# Swapping residues in a minibinder against UvrC

The target is the GIY-YIG domain of UvrABC system protein C from Lactobacillus helveticus.

Target sequence: EKPGCYLMKDINGTVIYVGKSKNLKNRVRSYFKSKQVGRRAELVREIRDYDIITVSTDKEAFLLEITLIKKYQPYYNV

Starting binder sequence: SPEEDIRRVARIMLRKAREQGRVEEQREDMIDFIEDLLEPALGGDEEERRARARAIIDEVEAELFAN

Computed backbone of the complex, before any changes:
Amino acid sequence: EKPGCYLMKDINGTVIYVGKSKNLKNRVRSYFKSKQVGRRAELVREIRDYDIITVSTDKEAFLLEITLIKKYQPYYNV
Amino acid sequence: SPEEDIRRVARIMLRKAREQGRVEEQREDMIDFIEDLLEPALGGDEEERRARARAIIDEVEAELFAN
């Protein structure tokens, strides 16, 4: 399956988190670390929609993630 | 509760994937994301956390799309 990025959105459609998705057999590298429980709980409470943008290669997904984070400055990608 | 909030996220993801006809294509990605949202203290080791995430996706899918 194709790699890509997912965009988590709040009720207003604002992109609040960007993550990278790999093919079906690979795990997605999470931006959240386990020690940031409070921010994870806030993100979960705010998510109301999401989108996935697929690309052809892992390199393209890496570059796309960087581009989307720079574009949207998502609150939870710190 | 934290698990109820996580199930709400799973519900959102599954409904969106269903609208796009891509539930099976996106299943492992949804499981991966849910796994990252689970607290480590809840899940014990990584293997148990992933199994719990898969169960959540399976249960929510059944709840949403069962007759």

All structures and binding outcomes here are computed predictions, not laboratory measurements.

## Step 1: K16→A + D36→Y

Binder K16, in helix 1, forms salt bridges with target D49 and D51 and touches Y50. Binder D36, in helix 2, has a backbone hydrogen bond to target R40. What do alanine and tyrosine change?

Predicted binding holds level, so the starting design remains the running best. A16 keeps only target Y50, while Y36 retains the backbone bond and rests against target Y17 and R40. New packing may offset the lost bridges.

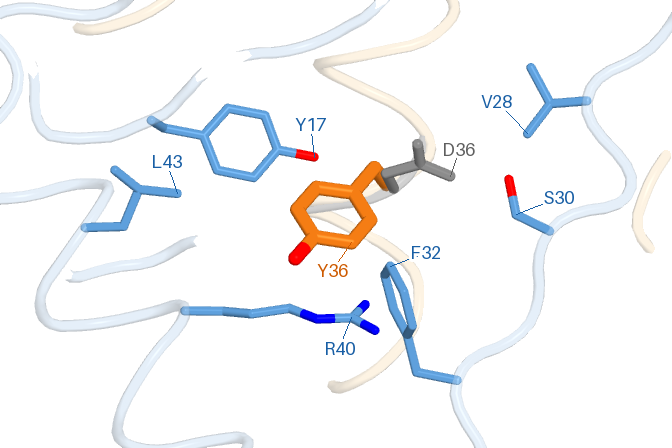
D36→Y near target Y17 and R40, with the old side chain gray, the new one orange and target residues blue. Dashes in these pictures mark polar contacts in a single prediction; the description keeps to bonds found in a majority of the models.

## Step 2: D5→I + E28→M + D32→Y

Binder D5 grazes target V44 and R45, binder E28 touches target L24, and binder D32 has no stable partner. Do more hydrophobic side chains suit these positions?

The variant comes out behind in the prediction and is dropped. Its placement on the target is uncertain, so contacts cannot identify the responsible swap.

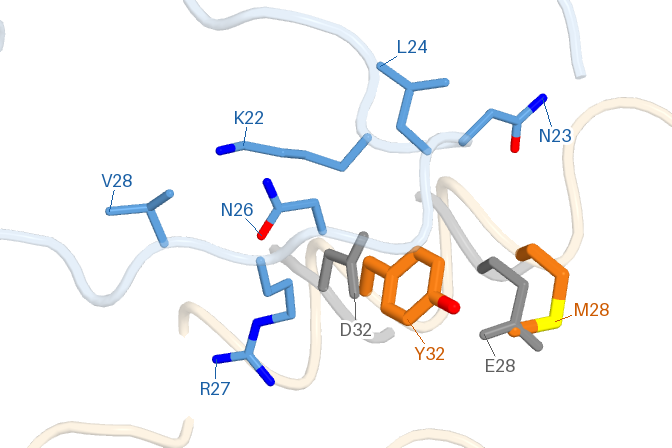
D32→Y and E28→M near target K22, L24 and R27.

## Step 3: D5→E + R8→F + Q26→Y

Binder D5 skims target V44 and R45, whose backbone accepts hydrogen bonds from binder R8. Binder Q26 hydrogen-bonds to target Y50 and touches I52. How do a longer acid and two aromatic rings fare?

Together they are expected to hurt. No reliable binding arrangement emerges, leaving the cause open.

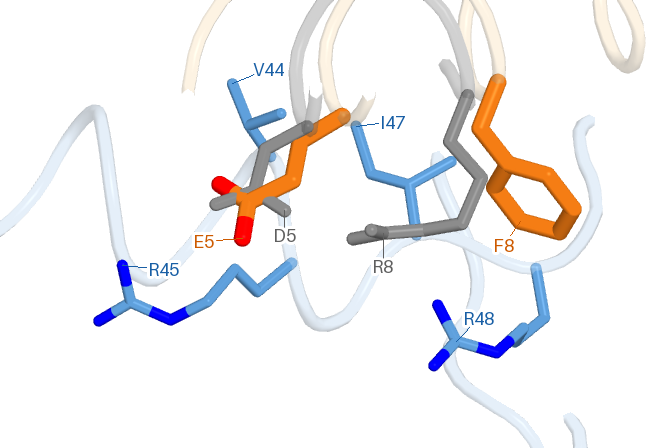
R8→F and D5→E near target V44, R45 and R48.

## Step 4: F33→Y

Binder F33, in helix 2, nestles among target Y6, M8, Y17 and I47. What does adding a hydroxyl do?

It is predicted to weaken binding, and the binder's position becomes uncertain. This largely hydrophobic patch may offer the hydroxyl neither room nor a hydrogen-bond partner.

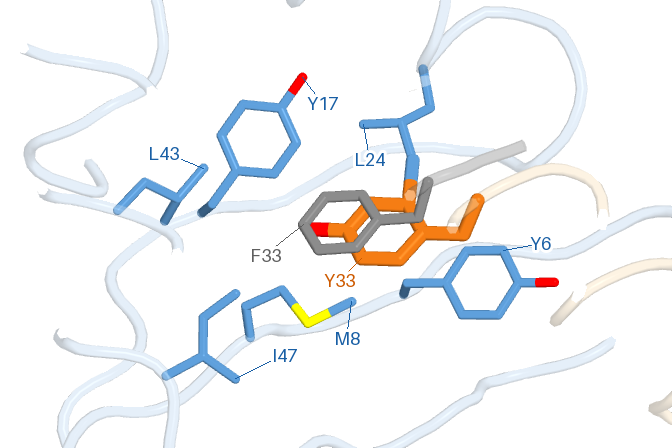
F33→Y among target Y6, M8, Y17 and I47.

## Step 5: L37→K

Binder L37, one turn farther along, lies against target R40 and V44. Can lysine take its place?

The result is a poorer predicted binder, with no dependable model of the complex. Lysine plausibly sacrifices hydrophobic packing while bringing positive charge near target R40.

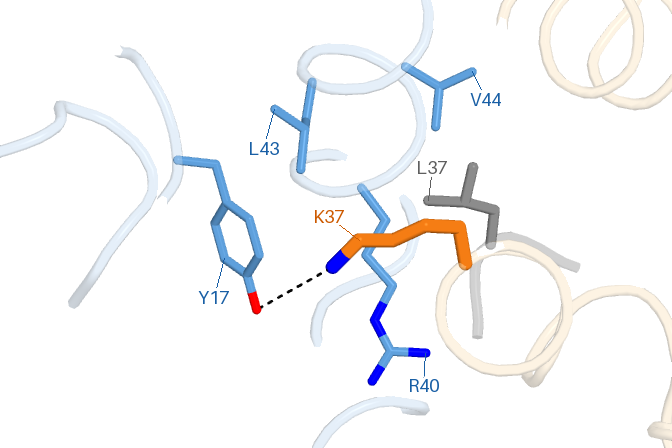
L37→K beside target R40, L43 and V44.

## Step 6: V9→I + D36→G

Binder V9 touches target V44 and I47, and binder D36 has its backbone bond to target R40. What if the first grows and the second loses its side chain?

The prediction hardly moves, and neither swap is kept. I9 retains the same partners, while G36 only brushes target K25, V28 and R29. Aspartate seems dispensable in this design.

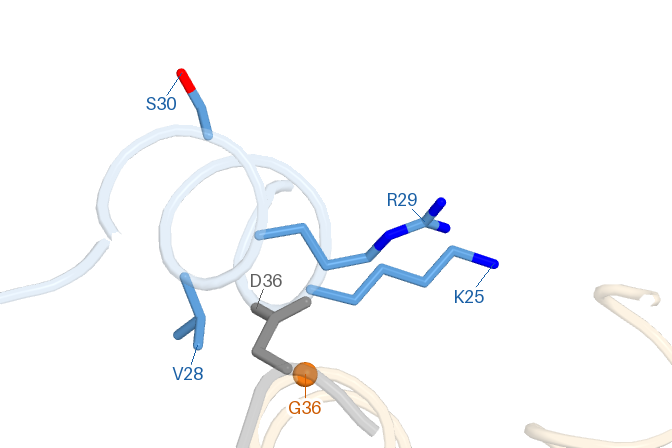
D36→G near target K25, V28 and R29.

## Step 7: D32→A + F33→L + D36→S

Along binder helix 2, D32 lacks a steady partner, F33 sits in the patch around target Y6, and D36 bonds to target R40. What comes of shrinking all three?

Predicted binding is about the same, and the starting design stays. A32 grazes target K22, S36 keeps the backbone bond, and L33 reaches target Y6 and M8. The patch apparently tolerates a smaller nonpolar residue.

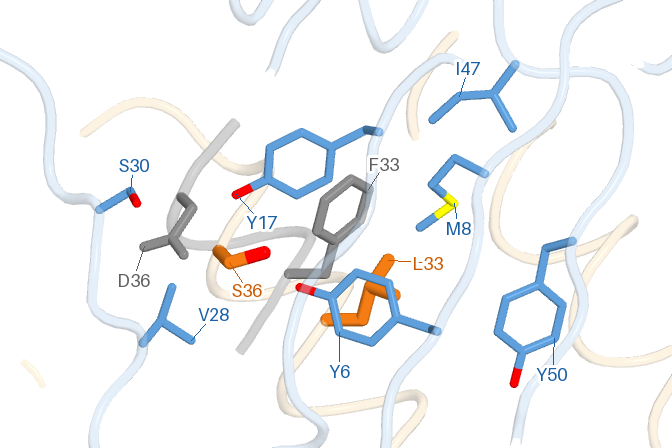
F33→L and D36→S near target Y6, M8 and Y17.

## Step 8: E28→R

Binder E28, in helix 2, leans on target L24. Does reversing its charge matter?

The prediction is essentially a tie, so the swap is left behind. R28 only skims target E1, K22, N23 and L24, suggesting a peripheral position with little charge preference.

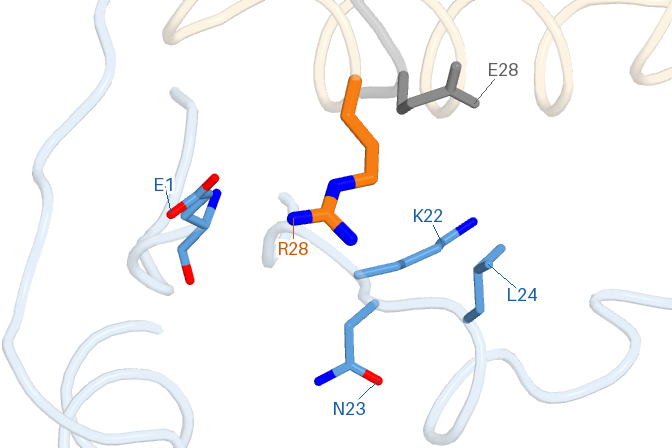
E28→R near target E1, K22, N23 and L24.

## Step 9: K16→F + E46→M + R50→A

Binder K16 pairs with target D49 and D51. In binder helix 3, E46 grazes target R27 and R50 has no lasting contact. What happens without these charges?

Binding is predicted to weaken. The variant cannot be placed reliably, so its contacts offer no explanation.

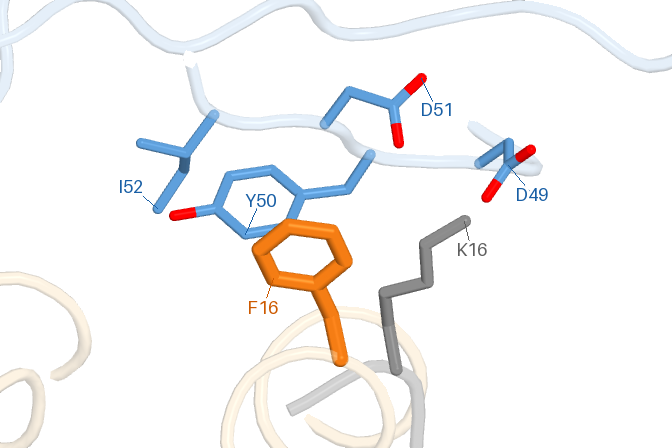
K16→F beside target D49, Y50 and D51.

## Step 10: D29→I + R50→L

Binder D29, in helix 2, hydrogen-bonds to target S21, while binder R50 is unengaged. How do branched hydrophobic residues compare?

They come out ahead in the prediction, and both enter the running best. I29 settles against target S21 and I52, and L50 against target L24. Binder M13 and K16 also gain backbone hydrogen bonds with target Y50. Added nonpolar packing may seat the binder better, though this step cannot separate the swaps.

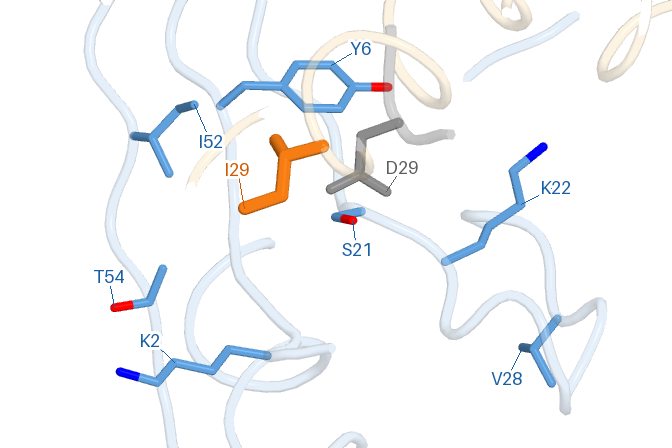
D29→I near target Y6, S21 and I52.

## Step 11: D5→L

Binder D5, early in helix 1, still makes only glancing contact with target V44 and R45. What does leucine do here?

It gives a far poorer predicted binder and is discarded. L5 rests on target R45, while binder E46 loses a salt bridge to target R27. These changes do not readily explain so large a drop.

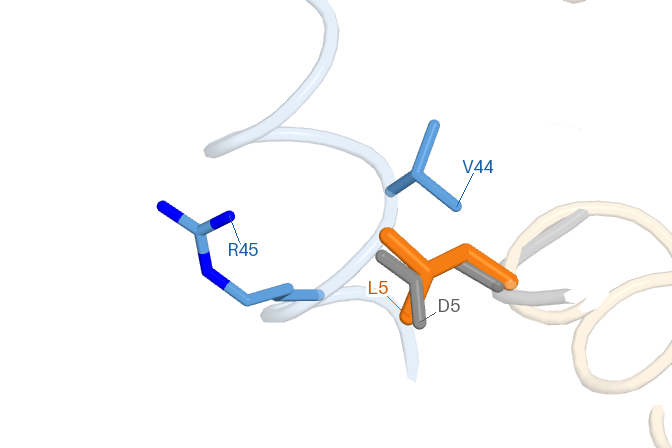
D5→L beside target V44 and R45.

## Step 12: E28→M + E46→T + E47→D

In the running best, binder E46 forms salt bridges with target K22 and R27. Binder E28 and E47 brush target E1 and R27, respectively. Are these glutamates replaceable?

This combination is expected to hurt. None of the new residues holds a steady target contact, and losing the E46 bridges is a plausible cause.

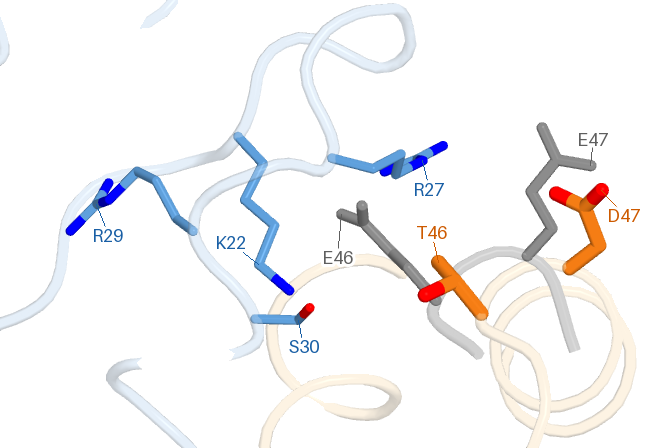
E46→T and E47→D near target K22 and R27.

## Step 13: R8→P + D36→E + A55→E

Binder R8 bonds to the backbone of target V44. Binder D36 now hydrogen-bonds to target Y6 and Y17 and pairs with K33 and R40. Binder A55, in helix 3, has no regular partner. How do proline and two glutamates fare?

They fall behind in the prediction. E36 keeps the tyrosine bonds but not the salt bridges, and neither P8 nor E55 engages the target. Proline may disturb helix 1, though its effect is not isolated.

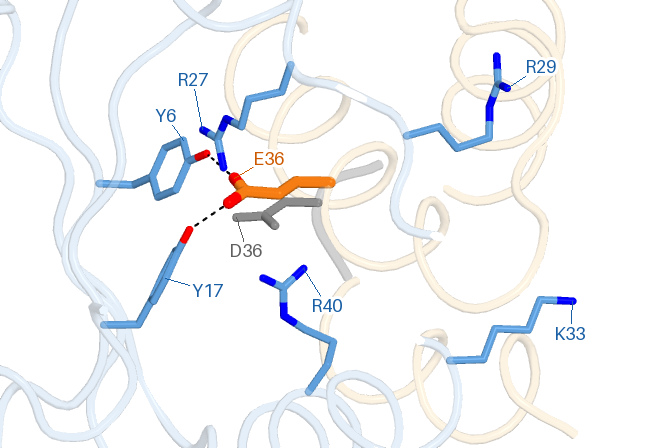
D36→E near target Y6, Y17, K33 and R40.

## Step 14: D32→V + P40→D

Binder D32 now hydrogen-bonds to target S21 and the K22 backbone. Binder P40, in a loop, lies against target V37 and R40. What follows from valine and aspartate?

The pair is predicted to weaken binding. V32 loses the hydrogen bonds, and D40 keeps only target V37. Either loss could contribute, as could a looser loop.

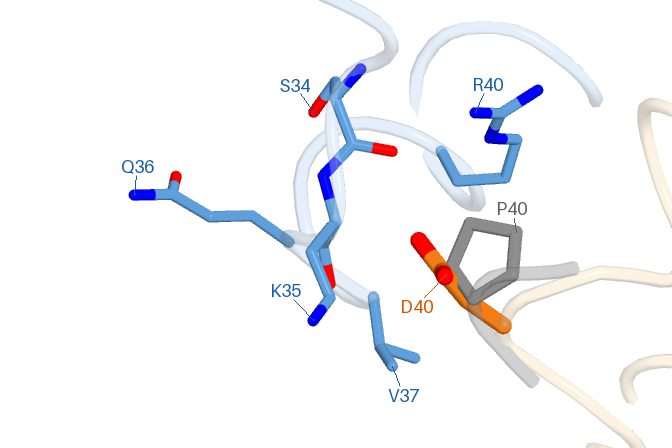
P40→D near target V37 and R40.

## Step 15: D5→E + Q26→F + D36→E

Binder D5 skims target V44 and R45, binder Q26 meets target Y50 and I52, and binder D36 engages target Y6, Y17, K33 and R40. What do longer acids and a phenyl ring bring?

They are predicted to strengthen binding, and all three join the running best. E5 stays marginal, and F26 lies on target I52 without the Y50 bond. E36 gives up its salt bridges but keeps the tyrosine bonds and presses against target Y17. Better packing may explain the gain, but no single swap can claim it.

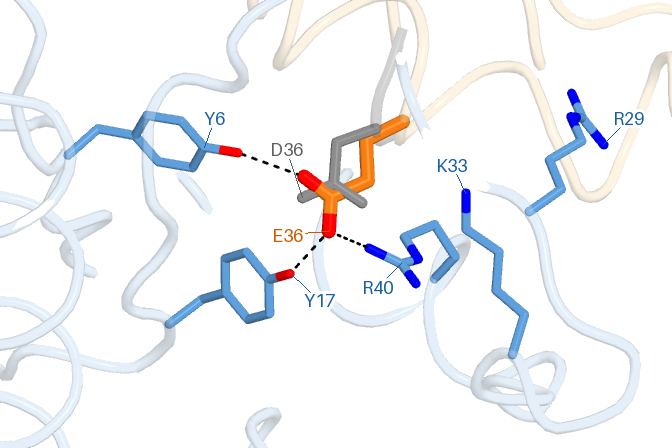
D36→E beside target Y6, Y17 and R40.

## Step 16: M13→L + K16→R + D32→S

Binder M13 and K16 grip target Y50, with K16 also bridging to target D49 and D51. Binder D32 bonds to the target K22 backbone. How much do fairly conservative swaps matter?

The variant comes out far behind in the prediction. L13 adds target M8 and S32 keeps its bond, but R16 loses the links to target D51 and the Y50 backbone. Binder A17 also loses its bond to target Y50. Helix 1 may fit this strand less well.

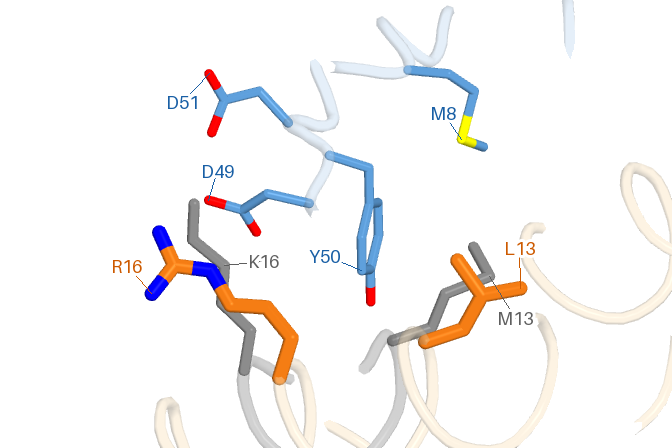
K16→R and M13→L near target M8, D49, Y50 and D51.

## Step 17: R8→K

Binder R8 hydrogen-bonds to the backbone of target V44, R45 and I47, close to the like-charged target R48. Can lysine stand in?

Predicted binding is roughly unchanged, and arginine stays. K8 has no persistent target contact, so those bonds probably add little net benefit.

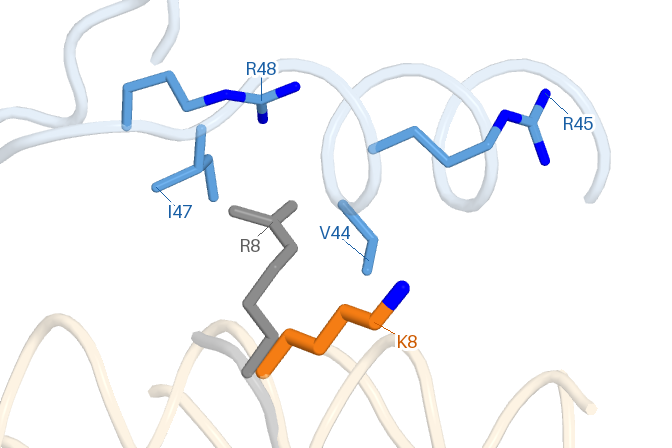
R8→K near target V44, R45, I47 and R48.

## Step 18: L50→R

Binder L50, in helix 3, now only grazes target R27. What does restoring the original arginine do?

It is expected to help, and the variant becomes the running best. R50 lies against target R27 despite their like charges, and binder D32 gains packing with target K22. The contacts do not clearly explain the gain, but the result suggests that D29→I drove step 10.

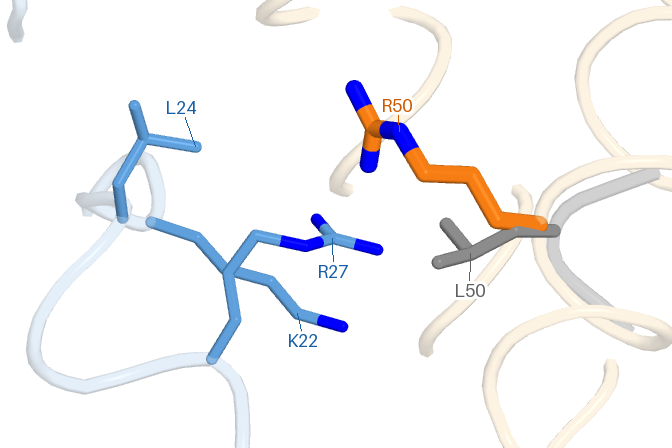
L50→R near target K22, L24 and R27.

## What this target wants from a binder

The overall best carries D5→E + Q26→F + D29→I + D36→E and is a far better predicted binder than the start.

Final sequence: SPEEEIRRVARIMLRKAREQGRVEEFREIMIDFIEELLEPALGGDEEERRARARAIIDEVEAELFAN

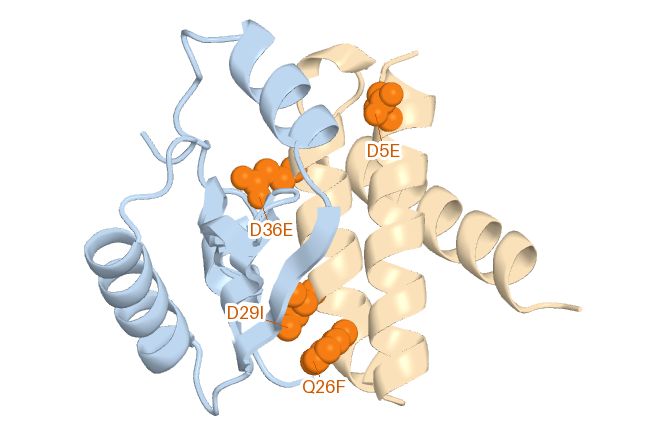
The final complex, with the target pale blue, the binder pale orange and side chains that differ from the start as orange spheres.

The predictions favor a hydrophobic face on binder helix 2: F26 and I29 at target I52, F33 among target Y6, M8, Y17 and I47, and L37 against target R40 and V44. Polar residues border it, with binder D32 bonding to the target K22 backbone and binder E36 to target Y6 and Y17.

On helix 1, they favor M13 and K16 along the target's D49–D51 strand, although alanine at 16 is tolerated in one combination. On helix 3, they favor E46 and R50 near target R27.

The single swaps predicted to hurt are tyrosine at binder position 33, lysine at 37 and especially leucine at 5. Proline at 8 and bulkier residues at 16 also look unfavorable, but that evidence comes only from combined swaps.